# Minibinder design against an Aspergillus YCII-related domain-containing protein

Target sequence: MSFYRLSRGVPTLPLAKASLPRGVASPRHVGKRSMATANSKKKEFLCILPDKPDALNLRKQVRPAHLEDIKPLVASGRVVAGGAMVERHPEEGEGVPFKGSMMIYTGESIEDVRETLMKDIYAKSGVWDLEKAQIIPFISAIREQLSKR

Starting minibinder (85 residues): MELSPERQEEIQRYLDGVTFAFRMALIEGDYVPSEEERRRIARGEAARVARKLRENFGVSEEDAEATAAAFVDFLMEQGRELFDQ

Predicted structure:
């Protein structure tokens, strides 16, 4: 078990520092129980969100809004992982062959998660093909970045 | 001036969201971005962070700018993790 902290001198704030934490592993915390029975924990759901055919231009148009709106979801713990699904791993300078998005949302149920993801601009604008979307209850065992040293 | 642990945690959650959005911005572009393009994107995010720290968290201009500068370096490392492995 690692104490997640400021590994690698991540600037906690406000000072200029080397880097920020790359993953979050908080040791136990005593005060949480009293506040939150919000410890009524949300569960994780793996969401496979294929793009509609010909969605690329629309994805590019709405991407800035999507990325801005994701920030509070990450901050609140509603999104705990995400990324692009691709046909193959591209090299630098190569076009990115998008297939869709993968997201791990948290929520109390599949219906709760569906409601949240349907608010995403990618859902509302039609970038994601919601008819092919999968929302799969998920139990995360390991989640680390590739370049962890 | 020392920030309370609650304020520091709130700021950290905000920075985590920005970090996630930055990584998403790099992978959602039309092309795998060059290091120079990644730095331009990182500087844009860091500038918004500095503004947010001043306006929403009451951080001094000096501390916000120092944090933004360090944040550029951090985001560049994030980009290397995605592509250069």
């Amino acid at each position: 078990m690692s104490f997640y902290r400021l590994s690698r001198g991540v600037p906690t704030l406000p000072l200029a520092k080397a880097s920020l934490p790359r993953g979050v592993a908080s040791p136990r915390h005593v005060g949480k129980r009293s506040m939150a029975t919000a410890n009524s924990k949300k569960k994780e759901f793996l969401c496979i969100l294929p793009d509609k055919p010909d969605a690329l231009n629309l994805r590019k148009q709405v991407r800035p809004a999507h990325l801005e709106d994701i920030k509070p979801l990450v901050a609140s713990g509603r999104v705990v992982a995400g990324g692009a699904m691709v046909e193959r791993h591209p090299e630098e300078g190569e076009g990115v062959p998008f297939k869709g998005s993968m997201m791990i949302y948290t929520g109390e149920s599949i219906e709760d998660v569906r409601e949240t993801l349907m608010k995403d601009i990618y859902a509302k604008s039609g970038v994601w093909d919601l008819e092919k979307a999968q929302i799969i209850p998920f139990i995360s065992a390991i989640r680390e970045q590739l370049s962890k040293r | 001036m020392e920030l309370s642990p609650e304020r520091q945690e709130e700021i950290q959650r905000y920075l985590d969201g920005v970090t996630f959005a930055f990584r998403m911005a790099l992978i959602e572009g039309d092309y795998v971005p060059s290091e120079e393009e990644r730095r331009r994107i990182a500087r844009g995010e860091a500038a918004r962070v500095a503004r947010k720290l001043r306006e929403n968290f009451g951080v001094s201009e000096e501390d916000a700018e120092a944090t933004a500068a360090a944040f550029v370096d951090f985001l560049m490392e994030q980009g290397r993790e995605l592509f250069d492995q």

The site combined a helical stretch of the target (R59 to A75), a strand (A81 to A84) and a loop (P90 to F98). From binder helix 1, F20 lay against target I70, V74, V79, A81 and G82, and E28 paired with target R59. Binder D30 to V32 ran along the target loop, while E45 in helix 2 formed a salt bridge with target K71. All structures and outcomes here were computed, and none was measured.

Each round edited the baseline, the best design so far. Edits were carried forward only where stated.

1. E28L in helix 1 and T67V in helix 3 were together predicted to be deleterious. Binder E28 had formed a salt bridge with target R59 and hydrogen bonds with R63 and Y122, whereas T67 only grazed target L13 and L15. The variant could not be placed reliably. Losing the carboxylate beside two arginines was a likely cause, though the edits were not separated.

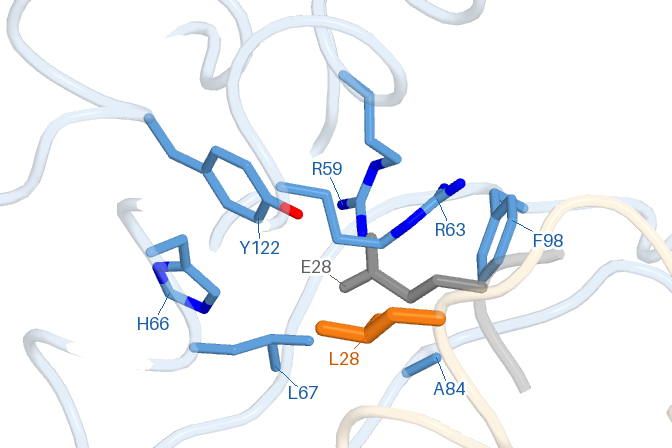
Binder E28L near target R59, R63 and Y122, with the old side chain gray, the new one orange and target residues blue. Each close-up shows one of several predicted models, with close polar atoms joined by dashes; the discussion ignores those that don't recur across predictions.

2. F71K in helix 3, with Q85M at the C-terminus, scored below the baseline. Binder F71 had no consistent target contact, Q85 only brushed target L146, and the variant's binding mode was uncertain. The contacts did not explain the result; replacing an aromatic residue with a charged one may have disturbed the binder's own fold.

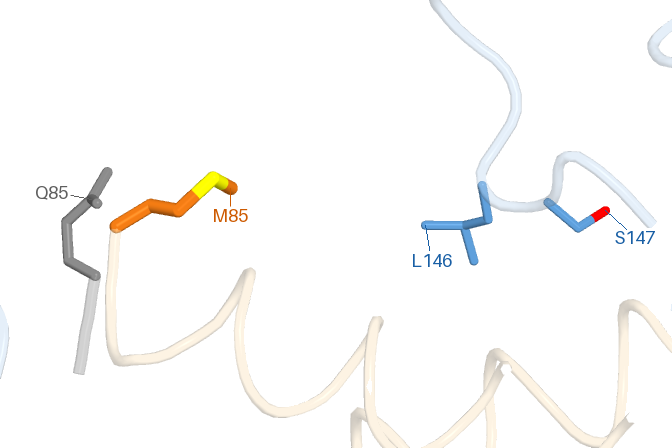
Binder Q85M near target L146 and S147.

3. With A21R and A25D in helix 1, predicted binding was weaker. Binder A21 had rested against target K71, and A25 lay at the edge of target R63 and L67. No dependable complex emerged. Arginine may have crowded or repelled K71, and aspartate may have suited the nonpolar L67 poorly.

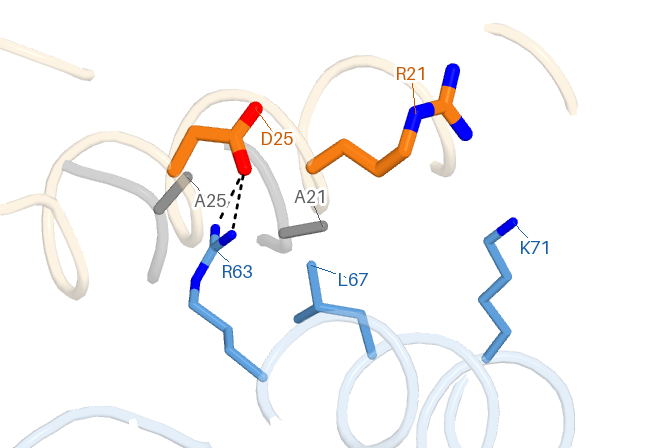
Binder A21R and A25D with target R63, L67 and K71.

4. L15I in helix 1 was predicted to be neutral. The leucine had no regular partner, while the isoleucine reached target V10. As the binder shifted, its E81 met target Q145 and its R13 left target A75, so gains and losses may have cancelled.

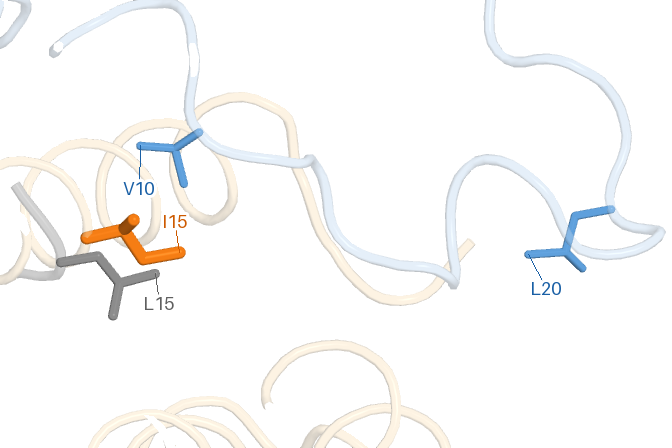
Binder L15I with target V10 and L20.

5. M24W and I27L, both in helix 1, were expected to reduce affinity. Binder M24 had lain against target L67, and I27 against target G83 and A84. The variant had no trustworthy placement. Tryptophan may have been too bulky, or leucine's different branching may have fitted the strand less well.

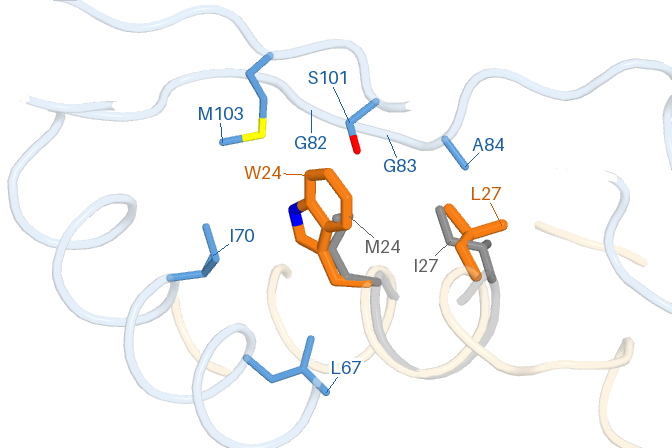
Binder M24W and I27L near target L67, I70, G83 and A84.

6. The pairing of A25I in helix 1 and E77Q in helix 3 scored below the baseline. Binder A25 had only skimmed target R63 and L67, and E77 had no lasting target contact. The new contacts could not be assigned, but together with round 3 the result suggested limited room at position 25.

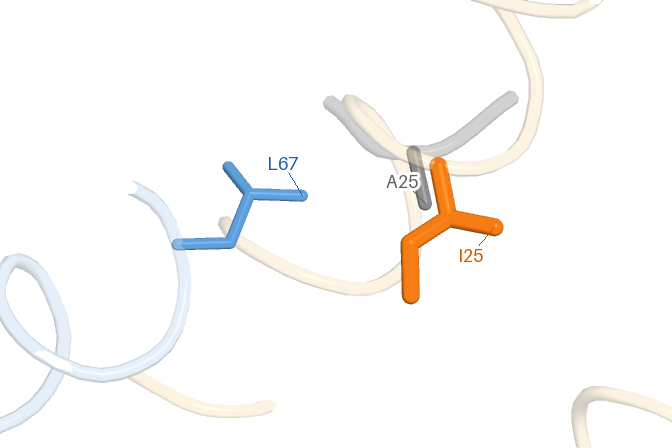
Binder A25I beside target L67.

7. A21R in helix 1 and V32N in the following loop were predicted to be deleterious. Binder A21 had touched target K71, while V32 lay along target P90 to E92 and made backbone hydrogen bonds with G93 and E94. The variant's position was unresolved. Asparagine may have weakened the nonpolar contact, but A21R, shared with round 3, could also have accounted for the loss.

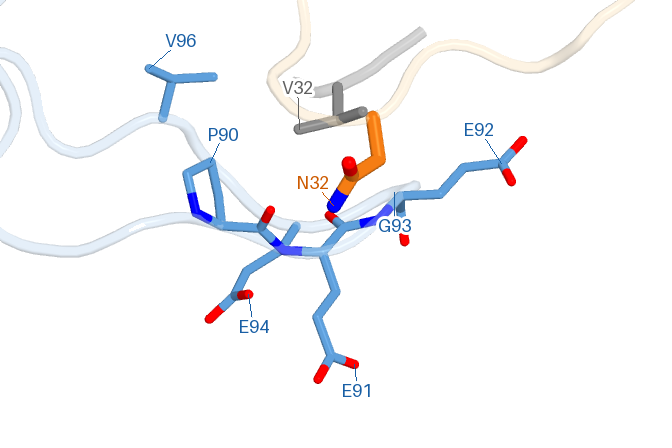
Binder V32N, laid onto the earlier design's pose, near target P90 to E94 and V96.

8. M24L in helix 1 and A66E in helix 3 were predicted to be beneficial, and both entered the baseline. Binder L24 kept methionine's contact with target L67, and E66, like the alanine, hardly reached target P14. The binder shifted, bringing its E81 against target Q145. Leucine may have supplied a less flexible nonpolar partner for L67, although neither edit was tested alone.

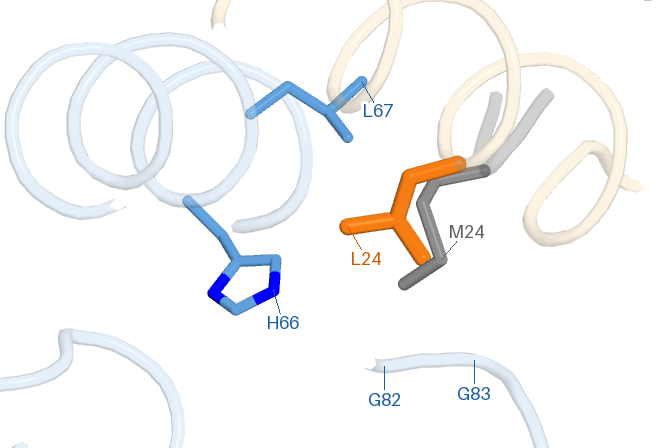
Binder M24L with target H66, L67, G82 and G83.

9. E66Q and E81K in helix 3 left predicted binding about the same. Binder position 66 traded a marginal contact with target P14 for one with S7. K81 stayed against target Q145 but lacked the glutamate's hydrogen bond to the target L146 backbone, and binder T67 left target L15. Neither negative charge appeared essential.

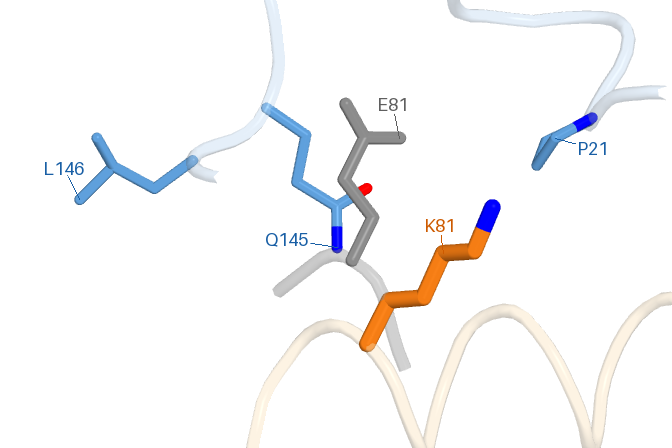
Binder E81K near target P21, Q145 and L146.

10. R23L and L24H in helix 1 scored far below the baseline. Binder R23 had made only a glancing contact with target Q145, while L24 sat against target L67. No reliable arrangement was found for the variant. A polar ring probably suited L67 poorly, though removing the arginine may also have mattered.

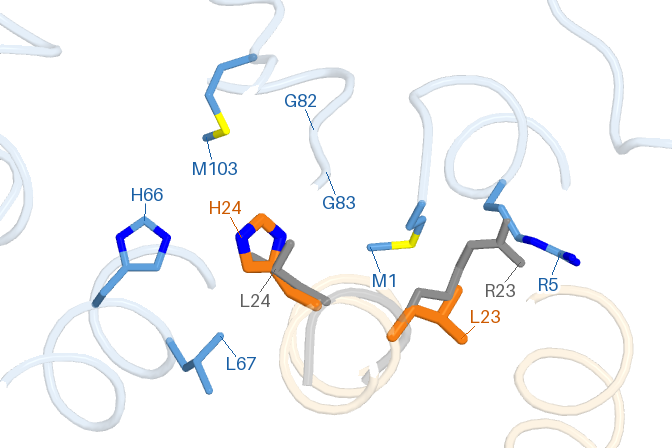
Binder L24H and R23L with target residues including H66, L67 and M103.

11. V32I, in the loop after helix 1, was expected to enhance affinity and joined the baseline. Isoleucine retained the contacts with target P90 to E92 and added V96. The backbone hydrogen bond to target G93 remained, but that to E94 was lost, as was binder T67's contact with target L15. The extra carbon plausibly improved the nonpolar fit against the target loop.

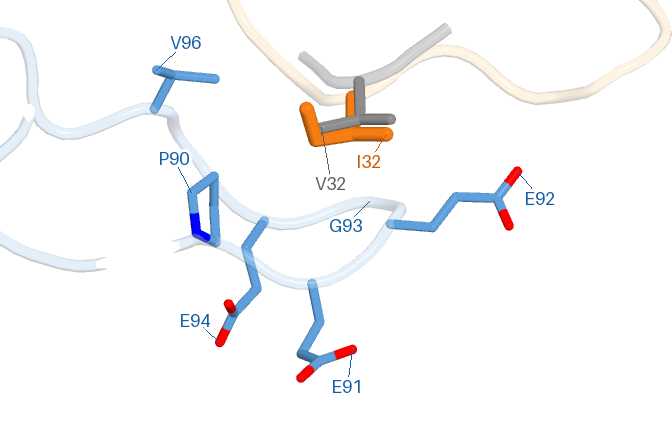
Binder V32I beside target P90 to E94 and V96.

12. After R13E in helix 1 and F74K in helix 3, predicted binding was much weaker. Binder E13 still touched target A75, but K74 lost the phenylalanine's contact with target L20. In the shifted complex, binder L24 gained target I70 and binder E28 lost target F98. Removing the aromatic ring may have harmed the interface or the fold, and the charge reversal at position 13 could have contributed.

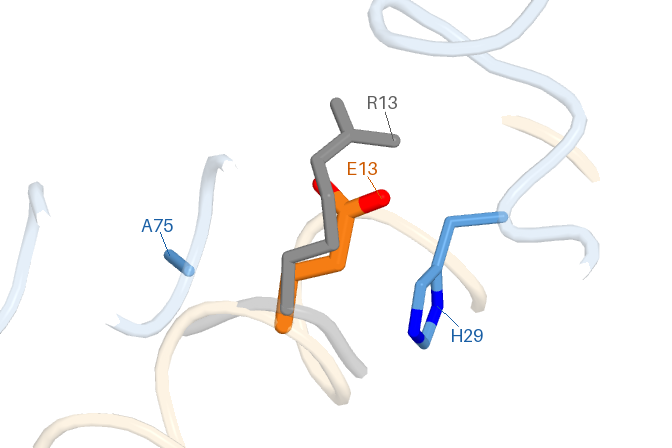
Binder R13E near target H29 and A75.

13. D30H, in the loop after helix 1, scored about level with the baseline. Histidine gave up the contact and salt bridge with target K60 but preserved the backbone hydrogen bond with target V96. Binder F74 moved from target L20 to P11. The backbone at position 30 therefore seemed to matter more than the charge.

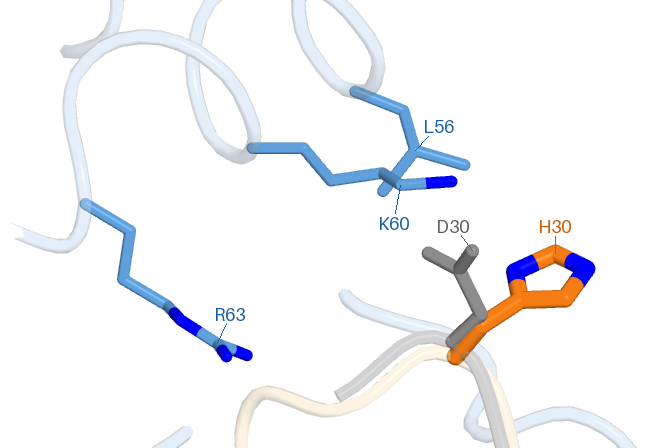
Binder D30H with target L56, K60 and R63.

14. G17E in helix 1 was predicted to be strongly deleterious. The glycine had lain just within reach of target K71 and V74, and the variant could not be positioned with any certainty. Although glutamate might have paired with K71, the likelier reading was that the closely approaching helices left no room for it.

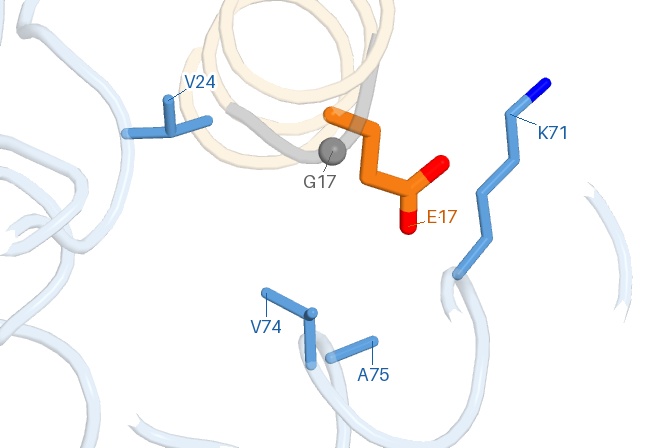
Binder G17E near target K71, V74 and A75.

15. L3I near the N-terminus and F20Y in helix 1 were predicted to be neutral. Tyrosine held target I70, V74 and G82 but lost V79 and A81, and binder position 3 exchanged target P11 for a faint contact with L15. Elsewhere, binder A21 gained target L67, binder I32 lost target E91, and binder F74 moved from target L20 to V10. The patch apparently tolerated either aromatic ring.

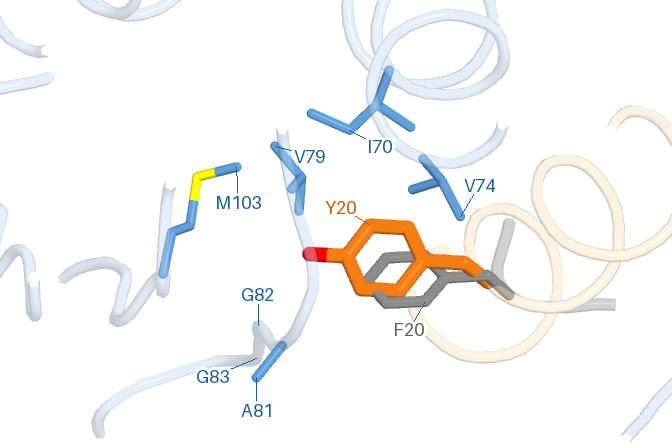
Binder F20Y among target I70, V74, V79, A81 and G82.

16. I27V in helix 1 and G29A in the adjoining loop scored above the baseline, and both were kept. Binder I27 had pressed on target G83 and A84, whereas valine only grazed A84 and F98. A29, like the glycine, lightly touched target V96 and F98. The binder shifted, so its A25 met target L67 and its E45 moved away from the like-charged target E68, although the contacts of E28 with target F98 and I32 with target E91 were lost. Better seating of the helix or a stiffer loop could have explained the gain; neither edit was isolated.

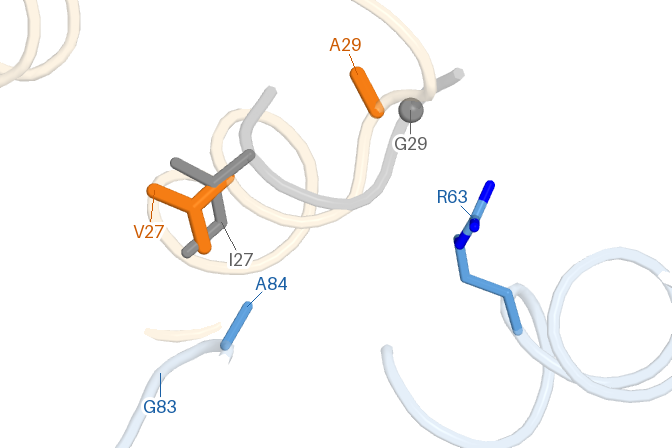
Binder I27V and G29A near target R63, G83 and A84.

17. E9Q in helix 1 was expected to leave affinity essentially unchanged. Neither side chain contacted the target consistently. After a shift, binder Q12 hydrogen-bonded to the backbone of target V10 and binder L15 touched the same residue, without evident benefit.

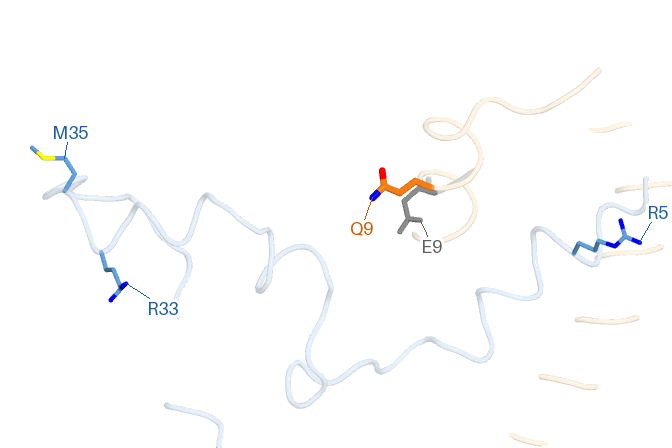
Binder E9Q with target R5, R33 and M35.

The best design was that of round 16, carrying M24L, I27V, G29A, V32I and A66E. It scored far above the starting design, and its interface was predicted with confidence.

Final sequence: MELSPERQEEIQRYLDGVTFAFRLALVEADYIPSEEERRRIARGEAARVARKLRENFGVSEEDAEETAAAFVDFLMEQGRELFDQ

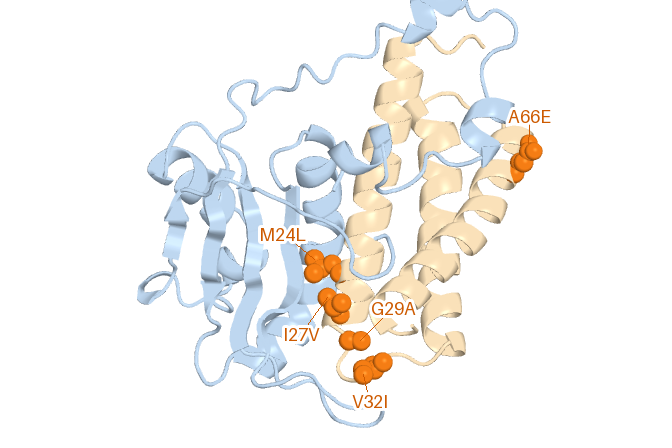
The final complex, with the target pale blue, the binder pale orange and side chains that differ from the start as orange spheres.

The predictions favored an interface carried by binder helix 1 and the following loop. They supported an aromatic ring at position 20 against target I70 and V74, leucine at 24 against target L67, and glutamate at 28 to engage target R59, R63 and Y122. In the loop, they favored isoleucine at 32 beside target P90, while position 30 kept its backbone bond to target V96 with either side chain tried. Small residues were preferred along the close approach to the target: glycine at 17, alanine at 21 and 25, and valine at 27 paired with alanine at 29.

The predictions argued against bulky or charged residues at binder positions 17, 21 and 25, large or polar rings at 24, removal of the acid at 28, and lysine in place of F71 or F74. Of these preferences, only those at 17 and 32 rested on single edits; the others were inferred from pairs.